Ranking antibody mutants against a bacterial acylphosphatase

The starting design was an antibody Fv, a pair of heavy-chain and light-chain variable domains, modelled against an acylphosphatase from Alphaproteobacteria.

Target sequence: MTDEVITRHVLISGRVQGVGYRAWCRREAEERGLSGWVRNRQNGDVEAVFSGPPEAVEAIILACRKGPGWARVDDVEIISDGAPIRGPFEMRATR

Starting design: VH: EVQLVESGGGLVQPGGSLKLSCAASGFTFSKYAMNWVRQAPGKGLEWVARIKEKLFLYDTYYADSVKDRFTISRDDSKNTAYLQMNNLKTEDTAVYYCARGARSNPTNLDYWGQGTLVTVSS VL: QTVVTQEPSLTVSPGGTVTLTCGSSTGAVDGLHLANWVQQKPGQAPRGLIGSTSKRFSGTPARFSGSLLGGKAALTLSGVQPEDEAEYYCLLRVSPLPVFGGGTKLTVL

Folding the sequences together gives this model.
Amino acid sequence: MTDEVITRHVLISGRVQGVGYRAWCRREAEERGLSGWVRNRQNGDVEAVFSGPPEAVEAIILACRKGPGWARVDDVEIISDGAPIRGPFEMRATR
Amino acid sequence: EVQLVESGGGLVQPGGSLKLSCAASGFTFSKYAMNWVRQAPGKGLEWVARIKEKLFLYDTYYADSVKDRFTISRDDSKNTAYLQMNNLKTEDTAVYYCARGARSNPTNLDYWGQGTLVTVSS
Amino acid sequence: QTVVTQEPSLTVSPGGTVTLTCGSSTGAVDGLHLANWVQQKPGQAPRGLIGSTSKRFSGTPARFSGSLLGGKAALTLSGVQPEDEAEYYCLLRVSPLPVFGGGTKLTVL
């Protein structure tokens, strides 16, 4: 059992708002035991931070390429690493 | 020491094709996105293409000016990225650089090669 | 088409301070544009200086600093040296594609 935790900050572009993306993302994160958060950005992107075991973080980032059924995801981009985050995965207000 | 070495440039006629290579060393190539950037004589830098690492299934992105004519690819077993350029035009004349996407923010270019000149001329 | 705008040229005396800016036609530049500053000396390949707005890459002298200023990305050189004479490009993440500015030619007199 590994205790290693990584944290990845991602931006997701495309037709990704108004399609249930954040709710889908929260469910996927919770199913994988991940901490972090997701929110909409005013430029149309979805922004997320995923924190947890490396394999689980990498798996949710790959799942973000598809997203929920109504989404059209054009890109998923890792834009930084970060310090570990603990606690439940959150949906945050649009910024 | 990170090194990127481009090759395959040369003189080609309009409508022709050319394949550039970028040989990488000094880092774990398979973990980094790779980019091509070009610079026409006397002009600024223009981003051309990016190929993501294996984790992202080698997703590719292109500038509109080269879309459908250029194809970026990579071979992780050879630590090499490629740019296949088809249907070349005189405006494609430039020095072509490969550049590594930074690990924590792969849209930022940290290490660059010395470039290879492509001349498209009758 | 998104345009990224930089001052075409600036002049600074050795030991002086100069700030280069980088703006986007789509609106204010923020931290999610991931501003990347690249130096190119005459006849040489480009060299990455700063990424993620303000993080110096390995080997970048401390006199170079990056920031956000007045809705633009900014590169500030404090204590300018003659070898800093170069062209400076900014690269912004402007969804969906990264875009270079036109470059600033810095002359050190």

Binding was never measured, and every structure and outcome here is a computational prediction. Residues are numbered sequentially along each chain, not by an antibody convention.

The antibody sat across the target's strands and a neighboring helix. In CDR-H2, heavy-chain Leu55, Phe56 and Leu57 lay along the helix, with Phe56 resting against target Ile61, Val76 and Ile78. Heavy-chain Lys52 and Asp59 formed salt bridges with target Asp75 and Arg65, respectively. In CDR-H3, heavy-chain Ser104 shared a backbone hydrogen bond with target Ser80, and heavy-chain Thr107 hydrogen-bonded to target Glu77. Light-chain Leu32 and Leu34 together covered target Leu11, Arg41 and Ile79, while light-chain Arg93 paired with target Asp45 and Glu77. Each mutant was made from the best design so far, the incumbent, and compared with it.

1. Aspartate in place of heavy-chain Leu57, together with glutamine in place of light-chain Leu32, ranked far lower than the starting design. Leu57 had rested on target Leu62 and Arg65, and Leu32 on target Leu11 and Arg41. The mutant could not be placed reliably on the target, so its contacts were unknown. Losing hydrophobic contact on both chains at once may have been too costly, but neither mutation could be blamed alone.

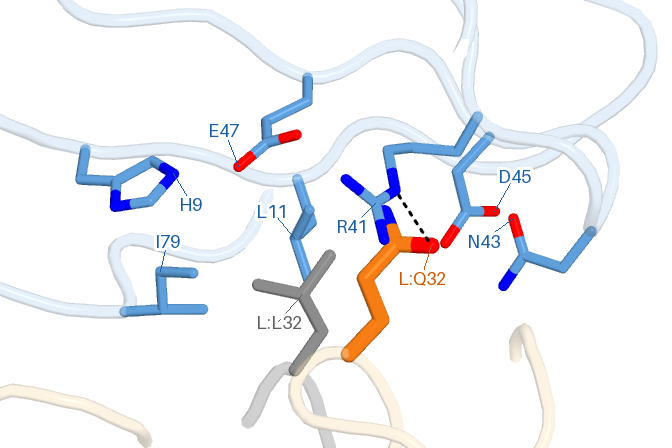
Glutamine in place of light-chain Leu32, with the old side chain in gray, the new one in orange, and target residues including Leu11 and Arg41 in blue. Each close-up shows one of several predicted models, with close polar atoms joined by dashes; the description keeps to bonds found in a majority of the models.

2. With histidine in place of light-chain Arg93, predicted affinity fell sharply. The arginine had lain against target Leu11 while forming salt bridges with target Asp45 and Glu77, and without it no trustworthy complex emerged. Histidine is shorter and mostly uncharged at neutral pH, so it probably could not serve this acidic patch. The starting design remained the incumbent.

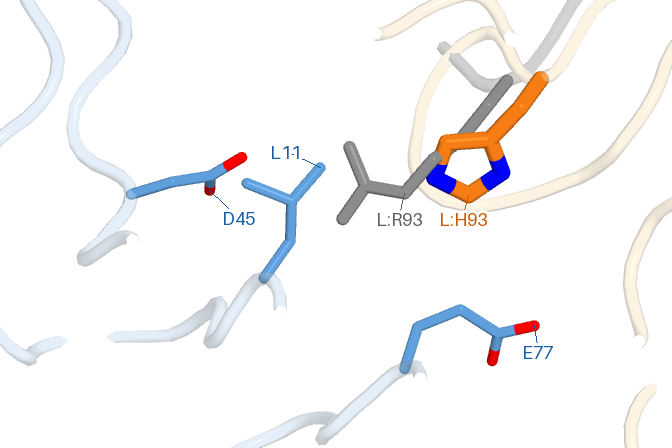
Histidine in place of light-chain Arg93, shown with target Leu11, Asp45 and Glu77.

3. Tyrosine in place of light-chain Leu34 left the ranking about the same and was not kept. The larger ring retained the contact with target Ile79 and also reached target Leu11. Elsewhere, target Glu77 gained a salt bridge with heavy-chain Arg50 but lost its contacts with heavy-chain Thr107. Gains and losses may have offset each other, which is a reason to inspect the whole interface after any mutation.

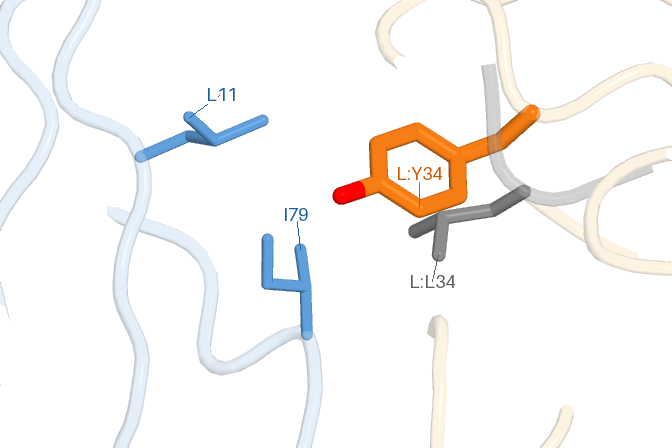
Tyrosine in place of light-chain Leu34, shown with target Leu11 and Ile79.

4. Proline in place of heavy-chain Asn105 was computed to be strongly favorable, and this mutant became the incumbent. The asparagine had only grazed target Ile78 and Ile79, whereas the proline settled against target Glu77 and Ile79. Heavy-chain Pro106 also met Glu77, and light-chain Ser95 gained a hydrogen bond to target Asp45, although the backbone bond between heavy-chain Ser104 and target Ser80 was lost. Proline restricts the backbone and offers a nonpolar ring, so it may have held CDR-H3 in a shape that suited this strand.

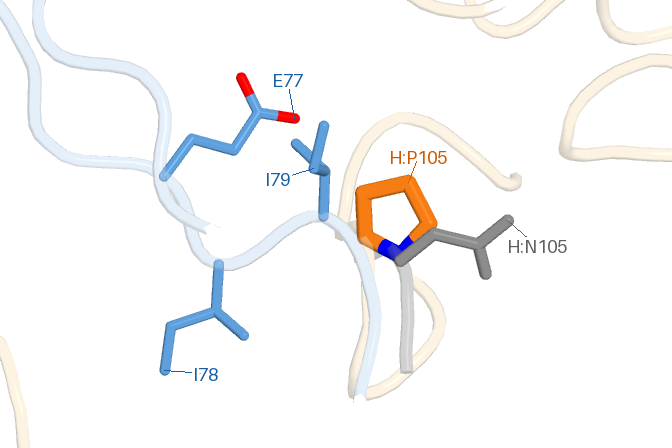
Proline in place of heavy-chain Asn105, shown with target Glu77, Ile78 and Ile79.

5. Isoleucine in place of heavy-chain Ser104 ranked higher and was carried forward. In the incumbent, the serine had packed only against target Ile78. The isoleucine spread across target Arg8, Ile78, Ile79 and Ser80, while heavy-chain Pro105 lost its contact with target Glu77. A larger, branched hydrocarbon side chain probably buried more of the strand's nonpolar surface than the small, polar serine could.

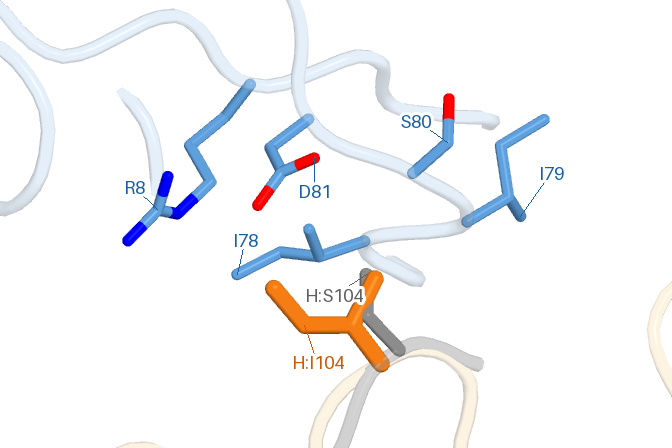
Isoleucine in place of heavy-chain Ser104, shown with target Arg8, Ile78, Ile79, Ser80 and Asp81.

6. The next mutant carried phenylalanine in place of heavy-chain Leu55 and glycine in place of heavy-chain Pro106. Predicted affinity rose, and both mutations joined the incumbent. Leu55 had by then only brushed target Leu62, but the aromatic ring lay against Glu58, Ile61 and Leu62 on the target's helix. Gly106 exchanged the proline's packing on target Glu77 for a backbone hydrogen bond, and glycine, unlike proline, has an amide hydrogen to donate. Glu77 also gained a backbone hydrogen bond from heavy-chain Thr107 and salt bridges with heavy-chain Arg50 and Lys52, while losing its bridge with light-chain Arg93. Fuller coverage of the helix, better pairing of Glu77, or both could have produced the rise.

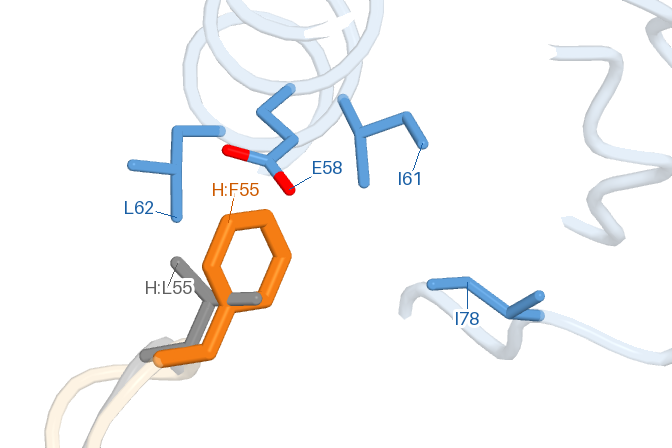
Phenylalanine in place of heavy-chain Leu55, shown with target Glu58, Ile61, Leu62 and Ile78.

7. Glycine in place of heavy-chain Leu57, combined with aspartate in place of light-chain His33, was computed to be neutral, and the incumbent stood. The leucine's packing against target Arg65 all but vanished, though the backbone of heavy-chain Phe56 picked up a hydrogen bond to that arginine, perhaps in compensation. Light-chain position 33 had no consistent contact before or after. In this combination, at least, the Leu57 side chain appeared dispensable.

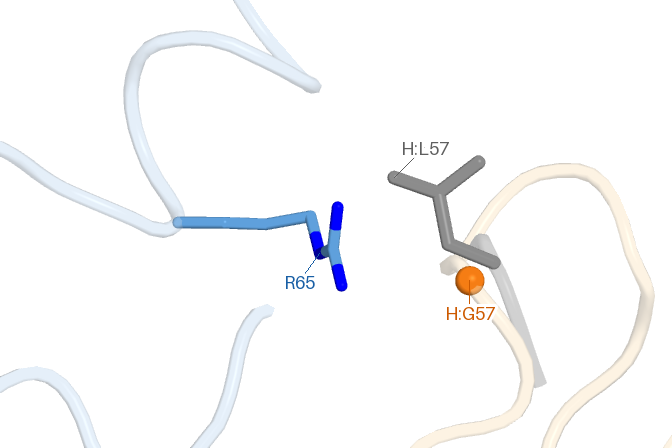
Glycine in place of heavy-chain Leu57, shown with target Arg65.

8. Histidine in place of heavy-chain Lys52 and asparagine in place of light-chain Arg93 were together computed to be strongly unfavorable, and were dropped. Lys52 had formed salt bridges with target Asp75 and Glu77 and a hydrogen bond to the backbone of target Val76. Arg93 had paired with target Asp45 and Asp75. The mutant had no dependable position on the target. Removing two long, positive side chains from an acidic surface was the likely cause, though this mutant could not separate their effects.

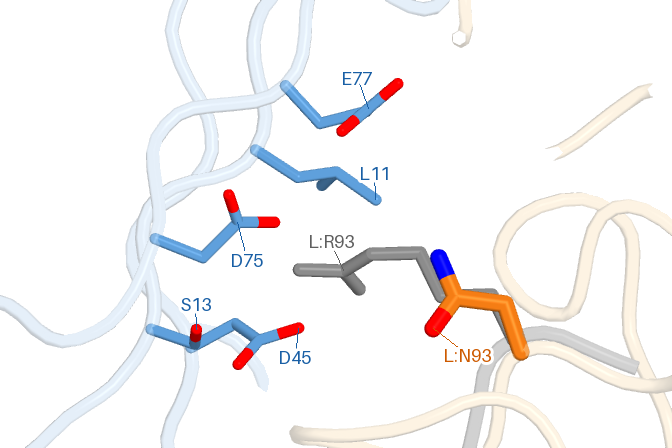
Asparagine in place of light-chain Arg93, overlaid on the incumbent's pose and shown with target Leu11, Ser13, Asp45, Asp75 and Glu77.

9. With tyrosine in place of light-chain Pro96, predicted affinity held steady, so the proline stayed. It had scarcely reached target Ser13, Asp74 and Asp75, whereas the tyrosine packed against them. Light-chain Arg93 gained a hydrogen bond to target Ser13, but the bonds from light-chain Ser95 to target Asp45 and from heavy-chain Thr107 to target Glu77 disappeared. Covering polar residues with a ring may have offered little, since they are already well served by water.

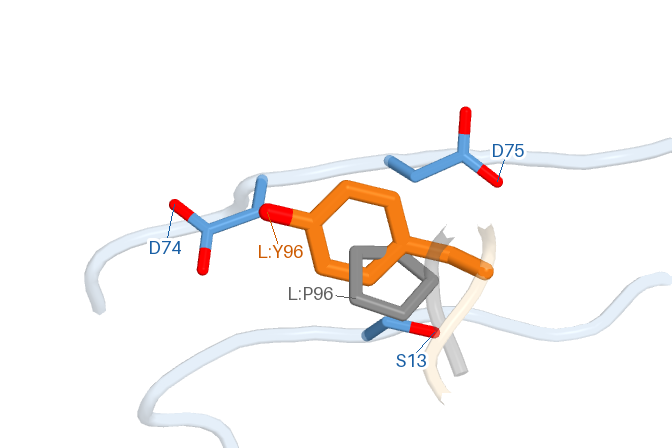
Tyrosine in place of light-chain Pro96, shown with target Ser13, Asp74 and Asp75.

10. Lysine in place of light-chain Arg93 ranked about level with the incumbent and was not adopted. The lysine kept the salt bridge with target Asp75 and leaned on target Glu77, giving up the arginine's contacts with target Leu11 and Asp45. Set beside the earlier histidine mutant, this suggested that a positive charge on a long side chain mattered more than the exact partners it found.

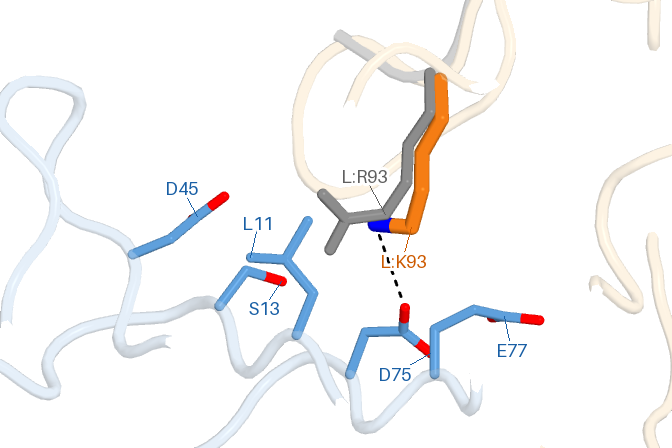
Lysine in place of light-chain Arg93, shown with target Leu11, Ser13, Asp45, Asp75 and Glu77.

11. Aspartate in place of light-chain Leu32 made no clear difference to predicted affinity, and the leucine was retained. The aspartate still touched target Leu11 and turned the packing against target Arg41 into a salt bridge. However, it also brought its negative charge close to target Glu47, and light-chain Arg93 lost its bridge with target Asp75. Attraction and repulsion may have roughly cancelled on this patch of mixed charge.

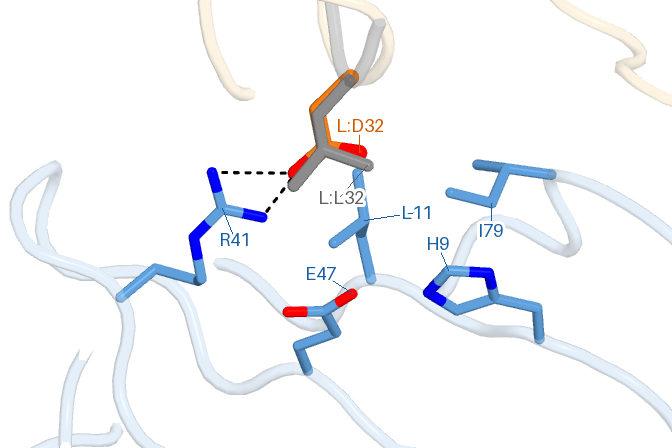
Aspartate in place of light-chain Leu32, shown with target residues including Leu11, Arg41 and Glu47.

12. Asparagine in place of light-chain Arg93, this time alone, ranked far lower and was discarded. The arginine had contacted target Leu11, Asp45 and Asp75, whereas the mutant yielded no reliable arrangement of the complex. This mutation was therefore enough for a large fall even with heavy-chain Lys52 intact, which left the cost of histidine at heavy-chain position 52 unknown. Like histidine, asparagine lacks the reach and firm positive charge that arginine and lysine share, a plausible explanation for every result at light-chain position 93.

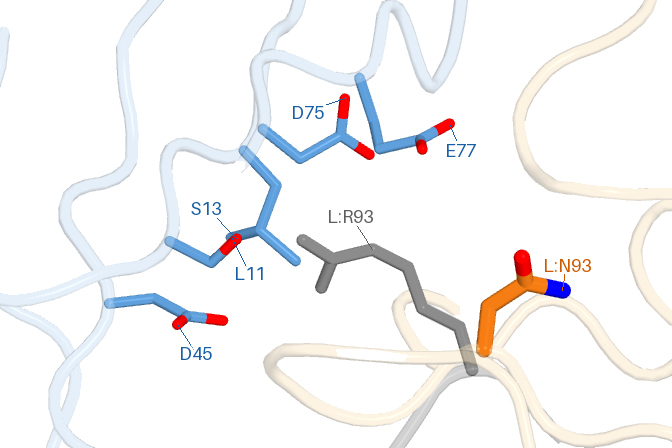
Asparagine in place of light-chain Arg93, shown with target Leu11, Ser13, Asp45, Asp75 and Glu77.

13. Phenylalanine in place of light-chain Asp30 was computed to be neither favorable nor unfavorable, leaving the incumbent unchanged. The salt bridge with target Arg41 was lost, and the ring found no lasting partner. Elsewhere, heavy-chain Ile104 and Pro105 gained packing while heavy-chain Thr107 lost its hydrogen bond. The Asp30 bridge seemed to contribute little on balance, a reminder that salt bridges can differ widely in value.

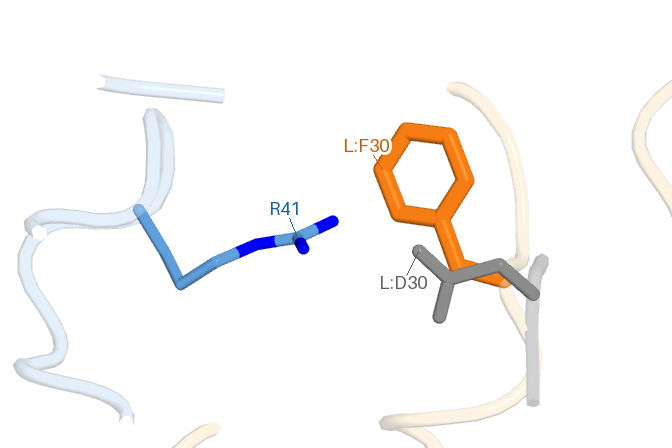
Phenylalanine in place of light-chain Asp30, shown with target Arg41.

14. With leucine in place of heavy-chain Ile104 and isoleucine in place of heavy-chain Thr107, predicted affinity fell steeply, and neither mutation was kept. Ile104 had covered target Ile78, Ile79 and Ser80, and Thr107 had both packed against target Glu77 and bonded to it through the backbone. Neither replacement stayed in contact with the target. Glu77 also lost its salt bridges with heavy-chain Arg50 and Lys52, though it regained one with light-chain Arg93. The altered side chains may have shifted CDR-H3 away from the strand, but the share due to each was unresolved.

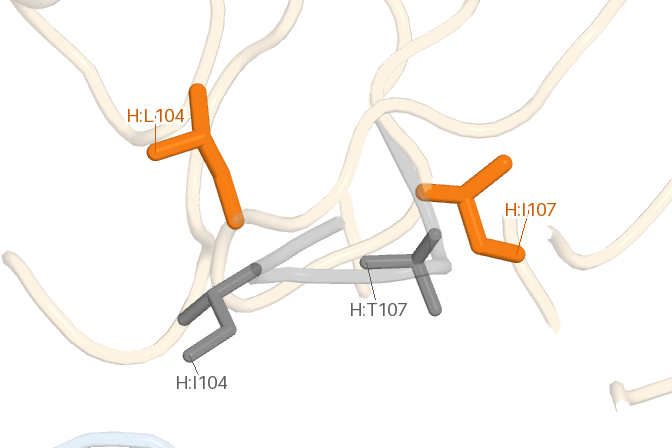
Leucine in place of heavy-chain Ile104 and isoleucine in place of heavy-chain Thr107, with the incumbent overlaid on the mutant's pose.

15. Tyrosine in place of heavy-chain Phe55 ranked about the same, and the phenylalanine remained. The new ring covered the same target residues, Glu58, Ile61 and Leu62, and added a hydrogen bond to the backbone of Glu58. That bond may merely have repaid the cost of taking the hydroxyl out of water, leaving the two aromatic residues roughly equivalent.

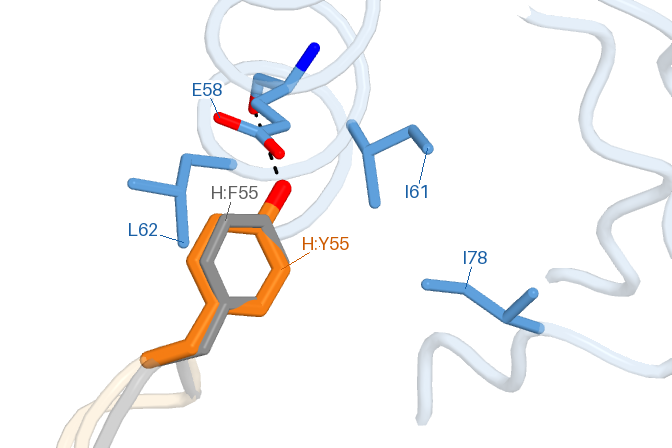
Tyrosine in place of heavy-chain Phe55, shown with target Glu58, Ile61, Leu62 and Ile78.

The best design overall was mutant 6, which ranked far higher than the starting design and had a confidently predicted interface. It carried four heavy-chain mutations: phenylalanine in place of Leu55, isoleucine in place of Ser104, proline in place of Asn105 and glycine in place of Pro106.

Final design: VH: EVQLVESGGGLVQPGGSLKLSCAASGFTFSKYAMNWVRQAPGKGLEWVARIKEKFFLYDTYYADSVKDRFTISRDDSKNTAYLQMNNLKTEDTAVYYCARGARIPGTNLDYWGQGTLVTVSS VL: QTVVTQEPSLTVSPGGTVTLTCGSSTGAVDGLHLANWVQQKPGQAPRGLIGSTSKRFSGTPARFSGSLLGGKAALTLSGVQPEDEAEYYCLLRVSPLPVFGGGTKLTVL

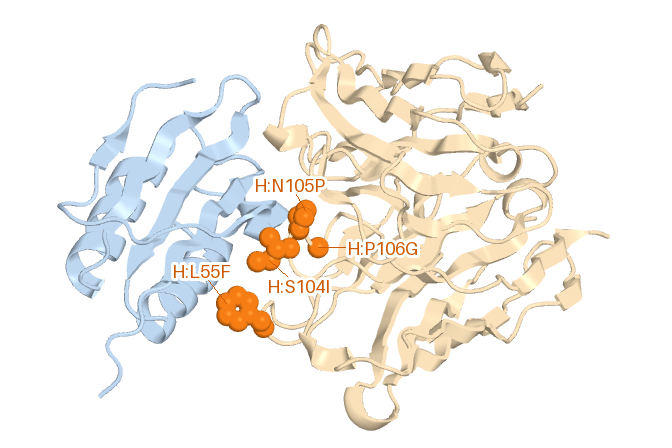
The whole final complex, with the target in pale blue, the antibody in pale orange, and the side chains that differ from the starting design as orange spheres.

Against this target, the predictions favored long, positive side chains facing the acidic patch of Asp45, Asp75 and Glu77. The clearest case was light-chain position 93, where arginine or lysine served. Heavy-chain Arg50 and Lys52 joined the same network, although neither was tested alone.

Along the target strand from Glu77 to Ser80, the predictions favored a close-fitting CDR-H3, with proline at heavy-chain position 105 and isoleucine at 104, each supported by a single mutation. Heavy-chain Gly106 and Thr107 supplied backbone hydrogen bonds to target Glu77. On the target's helix, phenylalanine or tyrosine suited heavy-chain position 55, beside heavy-chain Phe56, though the ring's benefit was never separated from that of Gly106.

Larger rings at light-chain positions 34 and 96 brought no predicted gain, and adding or removing a salt bridge to target Arg41 changed little. The changes to avoid, as computed, were a shorter, neutral residue at light-chain position 93, the pairing of heavy-chain Leu104 with Ile107, and the pairing of heavy-chain Asp57 with light-chain Gln32.